The target is a dienelactone hydrolase domain-containing protein from Mesangiospermae.

Target sequence: MEENGRGKVVLELAKSSEIEAAVLCHPSFVNVDDMKGVKCPISILGAENDHISPPELLKQFEQALSSTSEERHIVKIFPGVAHGWTVRHKADDAAAVKRAQEAHQDMLNWFIQHVKKEHVN

Starting binder sequence: EKLEEAIKKAFKILLEYKGVKSKEYNLNDDYAAKIEKDKDGSILMILYPKKKKGKKFFAVAFDV

Here is the predicted structure of the unmutated complex.
Amino acid sequence: MEENGRGKVVLELAKSSEIEAAVLCHPSFVNVDDMKGVKCPISILGAENDHISPPELLKQFEQALSSTSEERHIVKIFPGVAHGWTVRHKADDAAAVKRAQEAHQDMLNWFIQHVKKEHVN
Amino acid sequence: EKLEEAIKKAFKILLEYKGVKSKEYNLNDDYAAKIEKDKDGSILMILYPKKKKGKKFFAVAFDV
Repeated sequence: MEENGRGKVVLELAKSSEIEAAVLCHPSFVNVDDMKGVKCPISILGAENDHISPPELLKQFEQALSSTSEERHIVKIFPGVAHGWTVRHKADDAAAVKRAQEAHQDMLNWFIQHVKKEHVN
Repeated sequence: EKLEEAIKKAFKILLEYKGVKSKEYNLNDDYAAKIEKDKDGSILMILYPKKKKGKKFFAVAFDV
């Protein structure tokens, strides 16, 4: 379990300059110190009702990024949603699906913003 | 265009979370995604160009 943090894997890639942009959604097993040395733009999308990565922890991530990285970063807290909302929702709950899609749109915009300058697709 | 299309297709795959498997998904002619789902259900997605001239990846984690 201690090696199942997918967010930490993304952060390791971001620190090694292997990726052009990163997003963390409702991260687990990520510490404030993991933000040090990030070398690509990163967006952190969190849930208001999250006991694993609560808003106050994500704000500490934001402060660490601001003080240790020159890369663009955004930490956004989505109201009225819970841990895992971007992937774990019931198909017949239209409101839950819509809220997950709002996060998906933000991720799309983030990736497009940080690729188009270097990739003329 | 093709990148935006590829990302949208990847998110459609993720909307059916229970059916998501750890493998590479072909997104379009230019892009693919490697998706890894761990024992707890957390997902790592790395999107990359199929022709390696771009050499850079985009990564996102969806933790549970």

All structures and changes in binding described here come from computation, and none has been checked by measurement.

Q: Do Y31K, F62H and D63V make the binder stick better to the target?

A: No, predicted binding is worse than for the starting design, which remains the reference. In the binder's last strand, F62 lies against target C25, T86, V87 and M107, while D63 hydrogen-bonds to the target backbone at R6, G7 and S28. H62 and V63 keep only glancing contacts, so losing these anchors probably matters more than losing Y31's faint contact with target H119.

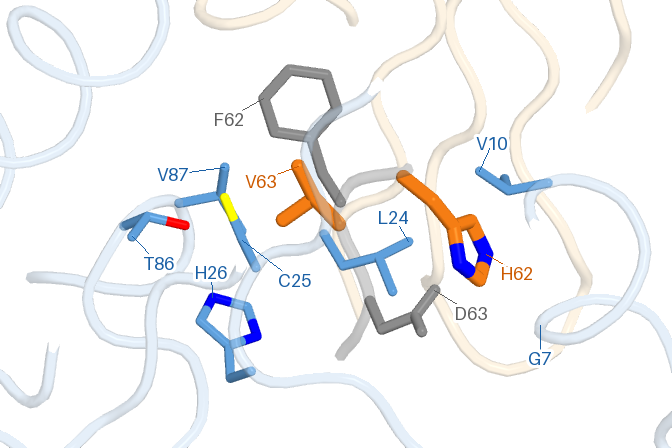
D63V and F62H near target C25, H26, T86 and V87, with the old binder overlaid on the new pose, old side chains gray, new ones orange and target residues blue. Each close-up shows one of several predicted models, with close polar atoms joined by dashes; a bond that most other predictions lack is treated as absent in the text.

Q: Do Y31F, L44M, F57L and F58L reduce the binder's affinity?

A: No, they raise predicted affinity, and this candidate becomes the reference. M44, in the third strand, adds target V10 to its contacts with R6 and V9. In the last strand, L57 trades target I19 for V115 and H119, and L58 keeps F111 and V115 while releasing E20 and A21. F31 stays peripheral. The hydrophobic surfaces may fit better, though no single substitution can be credited.

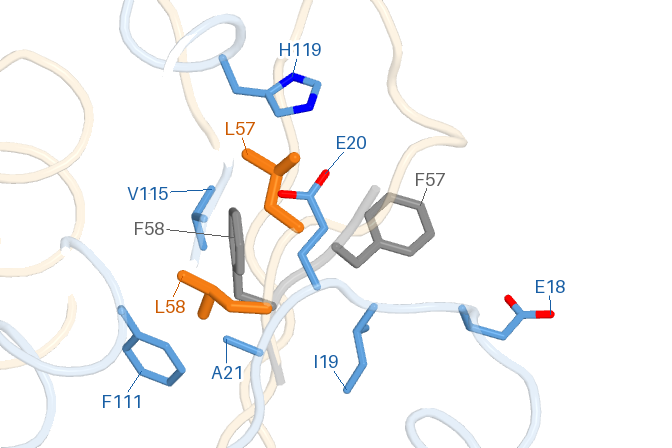
F58L and F57L beside target I19, E20, F111, V115 and H119.

Q: Consider F11L, Y17F and D63R. Do they raise, lower or preserve binding?

A: They lower it in the prediction. R63 reaches target F29 but loses aspartate's hydrogen bonds to the R6 and G7 backbone, as might be expected when a short acceptor becomes a long donor. L11, in the helix, no longer reaches target H104, and loop residue F17 lets go of target V87 and R88.

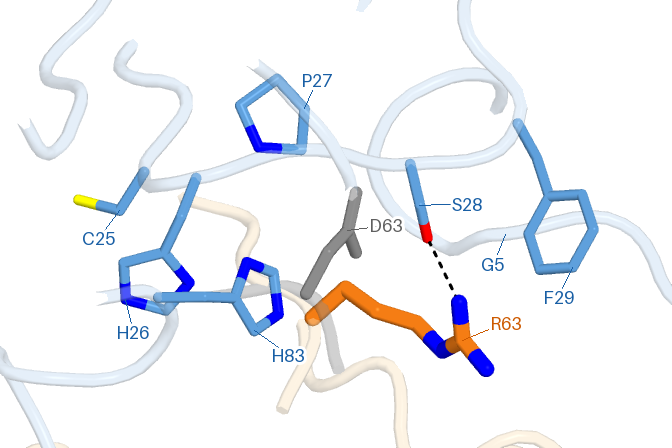
D63R near target H26, S28, F29 and H83.

Q: Does the binder hold on better with Y17E, S42E, A59W and V64Y?

A: No, modelled binding is far worse. E17 abandons target V87 and R88, and terminal Y64 shifts its backbone hydrogen bond from target S28 to H83. E42 gains contact with target F29, and W59 with L13. Yet A59 already sits against target V10 and I19 where the two proteins' strands pair, so tryptophan may crowd that seam.

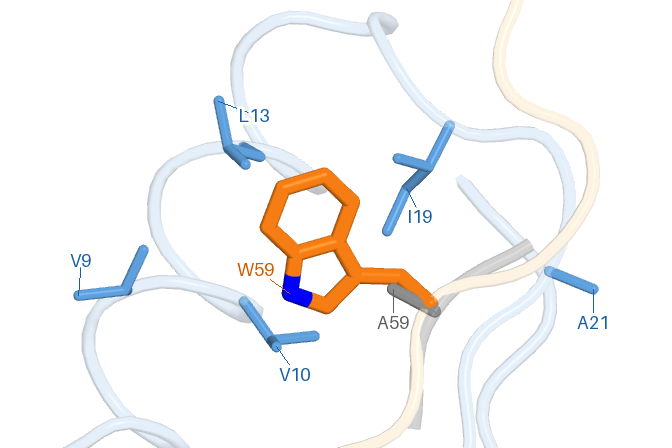
A59W among target V10, L13, I19 and A21.

Q: Do K55A and A61V weaken the interaction?

A: Yes, they are predicted to weaken it. V61 keeps its backbone pairing with target V23 and C25 and adds contacts with G7 and L24, but binder D38 loses its salt bridge to target R6. A branched side chain may be too bulky here, although removing K55's light contacts with target E20 and H119 could also contribute.

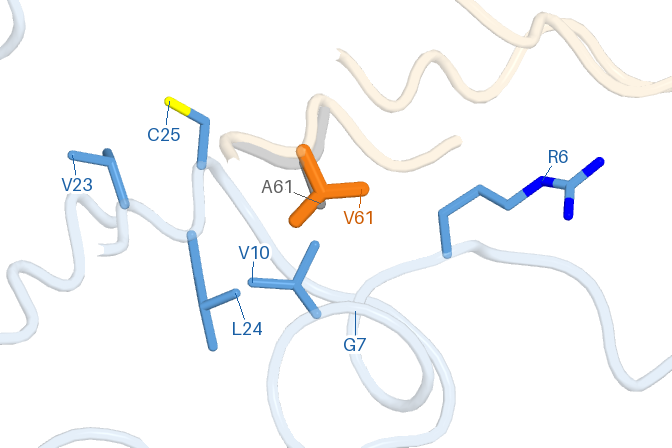
A61V between target R6, G7, V10 and L24.

Q: Take K2N, L3M, K8E and M44E. Does binding rise, fall or hold?

A: Computed binding falls. E44 gains a salt bridge with target R6 but loses V10, and a charge probably suits this partly hydrophobic patch less than methionine does. In the helix, M3 keeps target V115 but loses I112 and V120, E8 still meets target L108, and N2 stays off the interface.

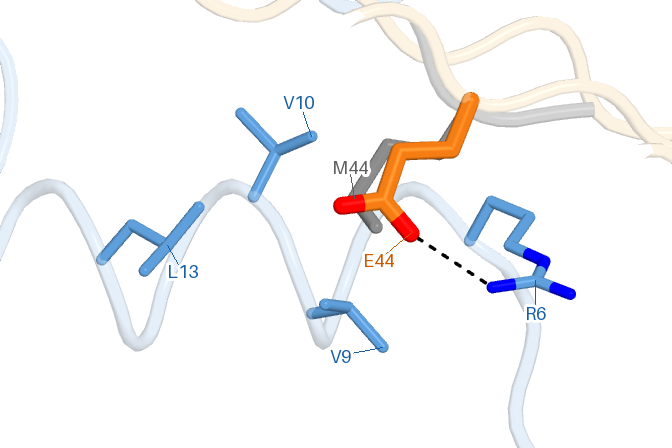
M44E facing target R6, V9, V10 and L13.

Q: Do L3R, L14F, I43L and K56R improve binding?

A: No, predicted binding worsens. R3 exchanges hydrophobic contacts with target I112, V115 and V120 for a salt bridge to E20, and binder E4, I7 and K8 all leave target L108, suggesting a displaced helix. Loop residue R56 keeps the salt bridge to target E18 but loses L13. Positions 14 and 43 make little contact either way.

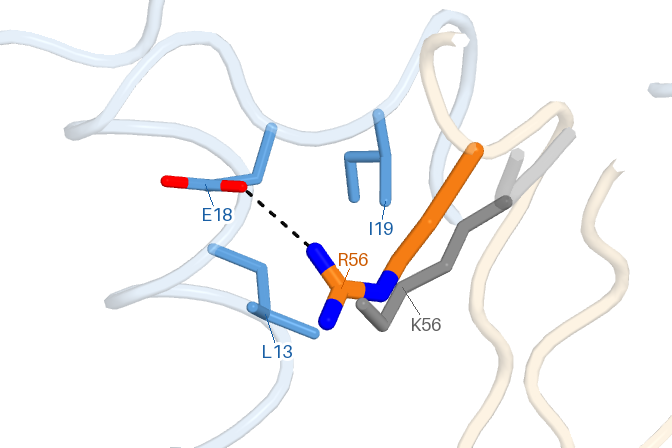
K56R next to target L13, E18 and I19.

Q: Do L15H, D40Y, S42M and F62S cost the binder affinity?

A: Yes, modelled affinity drops. Of the target patch that F62 covers, little S62 reaches only V87, and binder Y17 also loses target V87 and R88. This uncovered surface plausibly outweighs H15's new hydrogen bond to target H104. M42 swaps target R6 for F29, and Y40 finds no lasting partner.

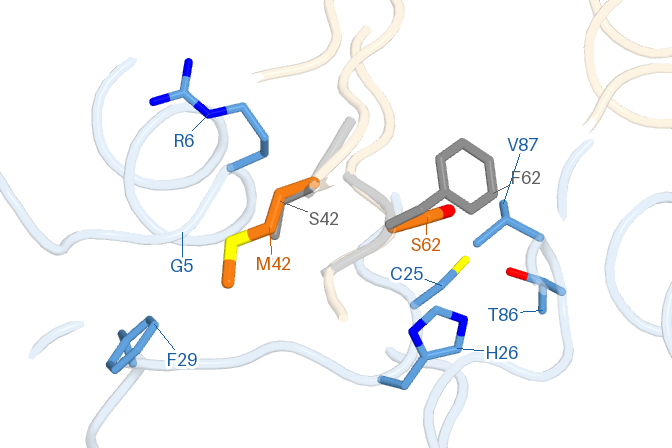
F62S and S42M with target G5, C25, F29, T86 and V87.

Q: Consider D38N, D40Y and L58I. Do they raise, lower or preserve binding?

A: They roughly preserve predicted binding, and the reference stays. Neutral N38 loses the salt bridge to target R6, I58 keeps target F111 but not V115, and Y40 again makes no stable contact. These losses appear tolerable, perhaps because binder E36 offers R6 another acid and isoleucine is close to leucine in size.

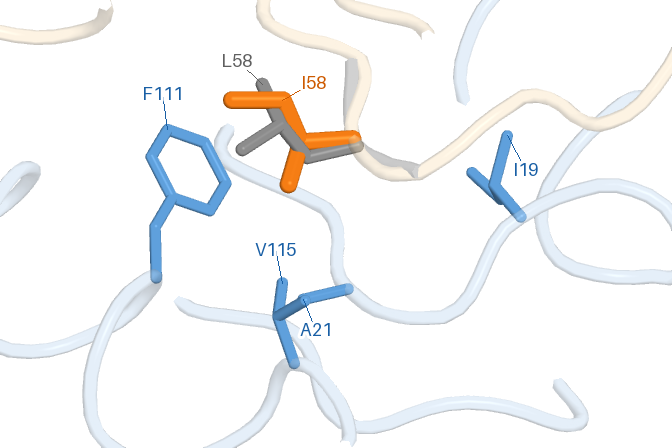
L58I near target F111 and V115.

Q: Would I7A, L15M, D38T and L58Y give a tighter complex?

A: No, the predicted binding is far weaker. A7 hardly reaches target L108, and neighbouring binder residues L3 and E4 lose I112 and L108 respectively, so the helix may be poorly seated. T38 gives up the salt bridge to target R6, Y58 adds a bulky ring against target A21, and M15 retains target H104.

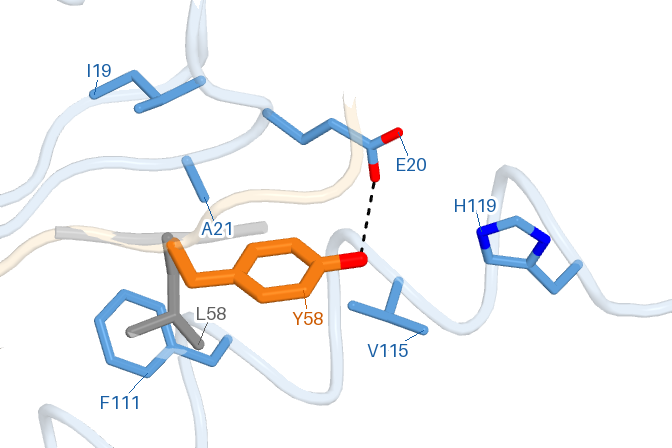
L58Y beside target A21, F111 and V115.

Q: Do E36D, D40S, I43K and L58F reduce affinity?

A: Yes, the computed affinity is lower. F58 gains target A21 and V23 but loses V115, while binder D63 loses contacts with target G5 and R88. D36 maintains the salt bridge to target R6, and S40 and K43 are marginal. Together with the earlier variants, this hints that position 58 prefers an aliphatic side chain to a ring.

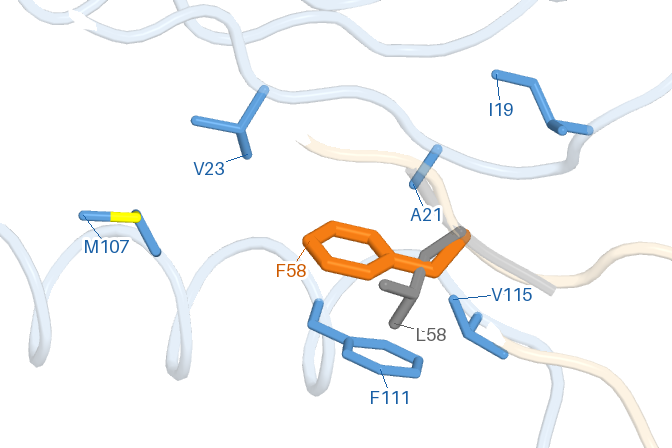
L58F against target A21, V23 and F111.

Q: With E16Q and A59L, is binding raised, lowered or preserved?

A: It is predicted to be lowered. Position 16 has no lasting target contact in either form, which points toward L59. Like tryptophan, leucine reaches target L13, but binder L3 loses target I112, and E4 and I7 lose L108. Extra bulk at the strand seam may push the helix out of place.

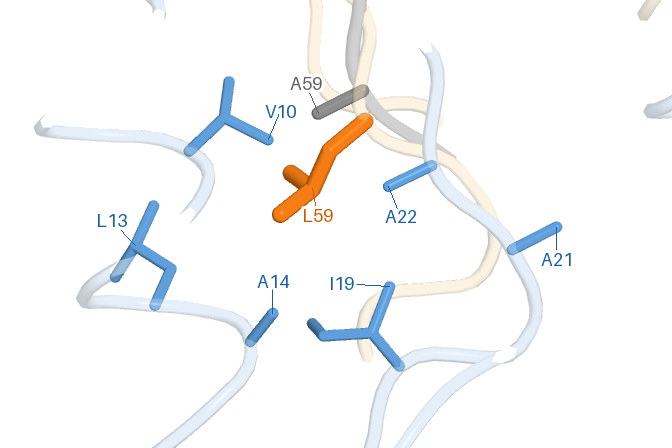
A59L among target V10, L13, I19 and A21.

Q: Do L3M, F11M, L14F and I43K help the binder stick?

A: No, they worsen modelled binding. M11 touches target F111 instead of H104, M107 and L108, and M3 slides from target I112 and V120 toward K116 and K117. F14 and K43 offer little contact. The ring at position 11 may be what steadies the binder's helix against the target's.

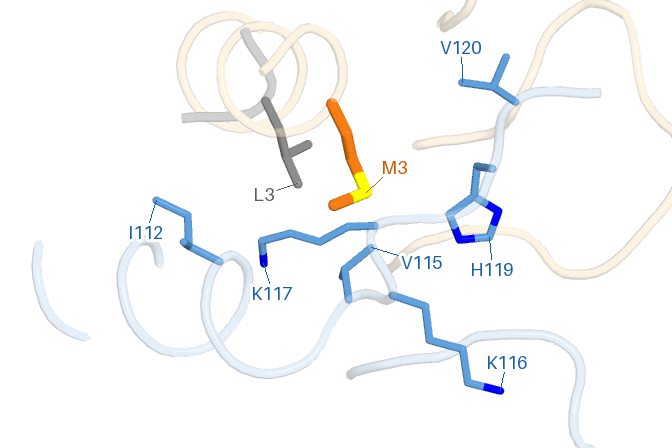
L3M near target I112, V115, K116, K117 and V120.

Q: Do K2S and S42N lower the binder's affinity?

A: No, predicted affinity rises, making this candidate the reference. Position 2 stays clear of the target, and N42 keeps target G5 while releasing R6. Binder D38, D63 and V64 also lose hydrogen bonds, so the contacts do not explain the gain.

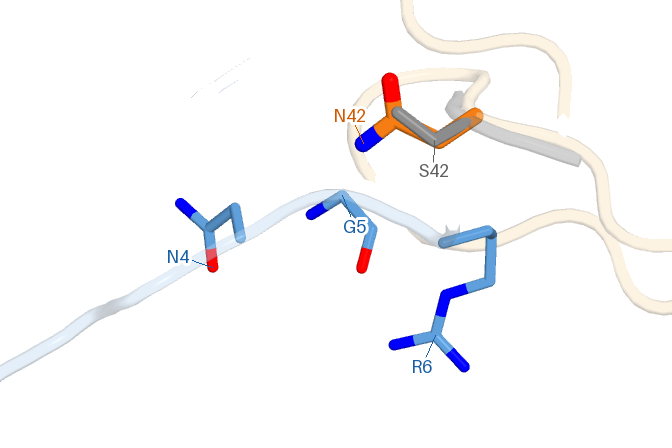
S42N beside target N4, G5 and R6.

Q: Consider E4A, L15Y, A59Q and D63S. Does binding strengthen, weaken or stay put?

A: It weakens greatly in the prediction. S63 retains its backbone pairing but loses the hydrogen bonds to target R6 and G7. Q59 puts a polar amide against hydrophobic target V10 and I19. In the helix, A4 loses target L108 and Y15 loses target Q101. Several costs probably add up.

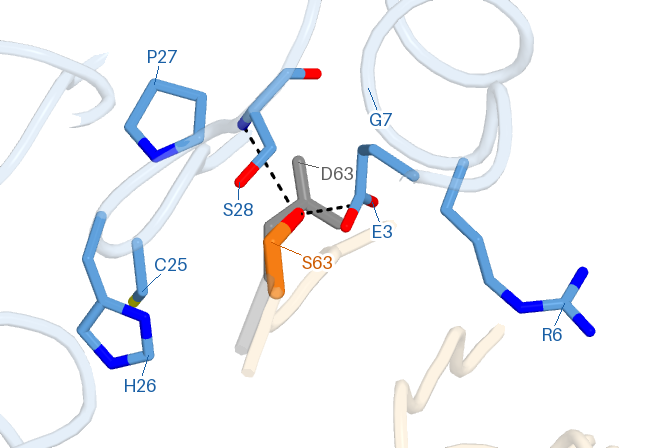
D63S near target R6, G7, P27 and S28.

Q: Is binding any better with L15I, K56E and A61D?

A: No, it is predicted to be far worse. E56 replaces a salt bridge to target E18 with a nearby like charge and loses L13 and I19. D61 hydrogen-bonds to the backbone of target G7 and C25, but loses V10 and brings a charge into a tight space. I15's added contact with target V97 apparently cannot compensate.

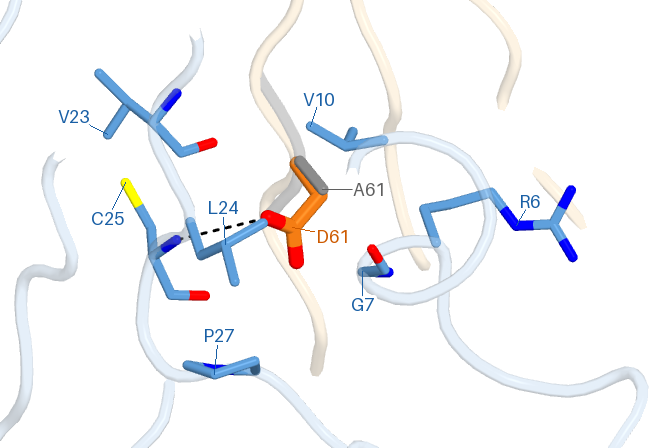
A61D among target R6, G7, V10, L24 and C25.

Q: Do L3M, E36D and F62Y reduce affinity for the target?

A: No, they raise computed affinity, and this candidate becomes the reference. Y62 keeps the ring's contacts with target C25, T86, V87 and M107 and adds a hydrogen bond to H104. D36 retains the salt bridge to target R6, while M3 keeps only target V115. L3M and E36D each appear in weaker candidates, so tyrosine is the likeliest contributor, though it is never tested alone.

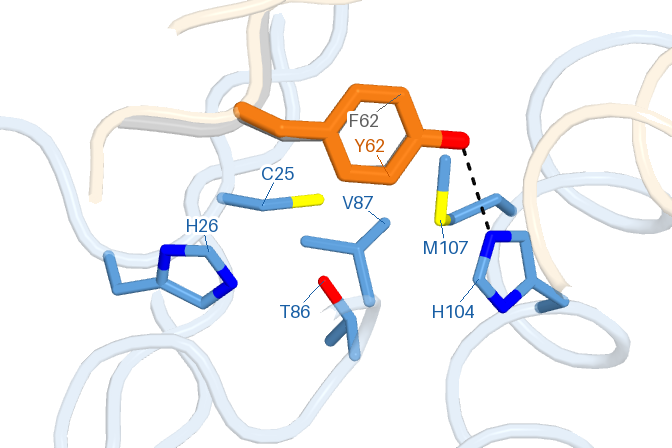
F62Y with target C25, T86, V87, H104 and M107.

That candidate is the best overall, carrying K2S, L3M, Y31F, E36D, S42N, L44M, F57L, F58L and F62Y. Its predicted binding is far better than the starting design's, and its interface is modelled with confidence.

Final binder sequence: ESMEEAIKKAFKILLEYKGVKSKEYNLNDDFAAKIDKDKDGNIMMILYPKKKKGKKLLAVAYDV

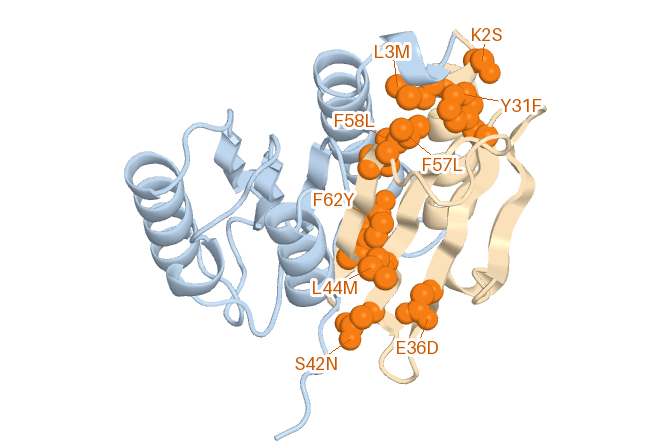
The final complex, with the target pale blue, the binder pale orange and side chains that differ from the start shown as orange spheres.

The predictions favor a binder whose last strand pairs with the target backbone from E20 to C25, with a specific side chain at each step: aliphatic at 58 against target F111 and V115, alanine at 59 and 61, aromatic at 62 (preferably a tyrosine reaching target H104), and aspartate at 63 for the backbone of target R6, G7 and S28.

Around that strand, they favor binder I7 and F11 against the target helix bearing L108, Y17 against target V87 and R88, and hydrophobic M44 over target V9 and V10. Charges fit best as partners for the target's own, with a base at binder position 56 for target E18 and acids at 36 and 38 for target R6, although 38 appears forgiving.

Since substitutions always come in groups, these preferences are inferences. The predictions argue against bulk or charge at binder positions 59 and 61, smaller residues at 7, 11 and 62, replacing D63, and placing an acid beside target E18.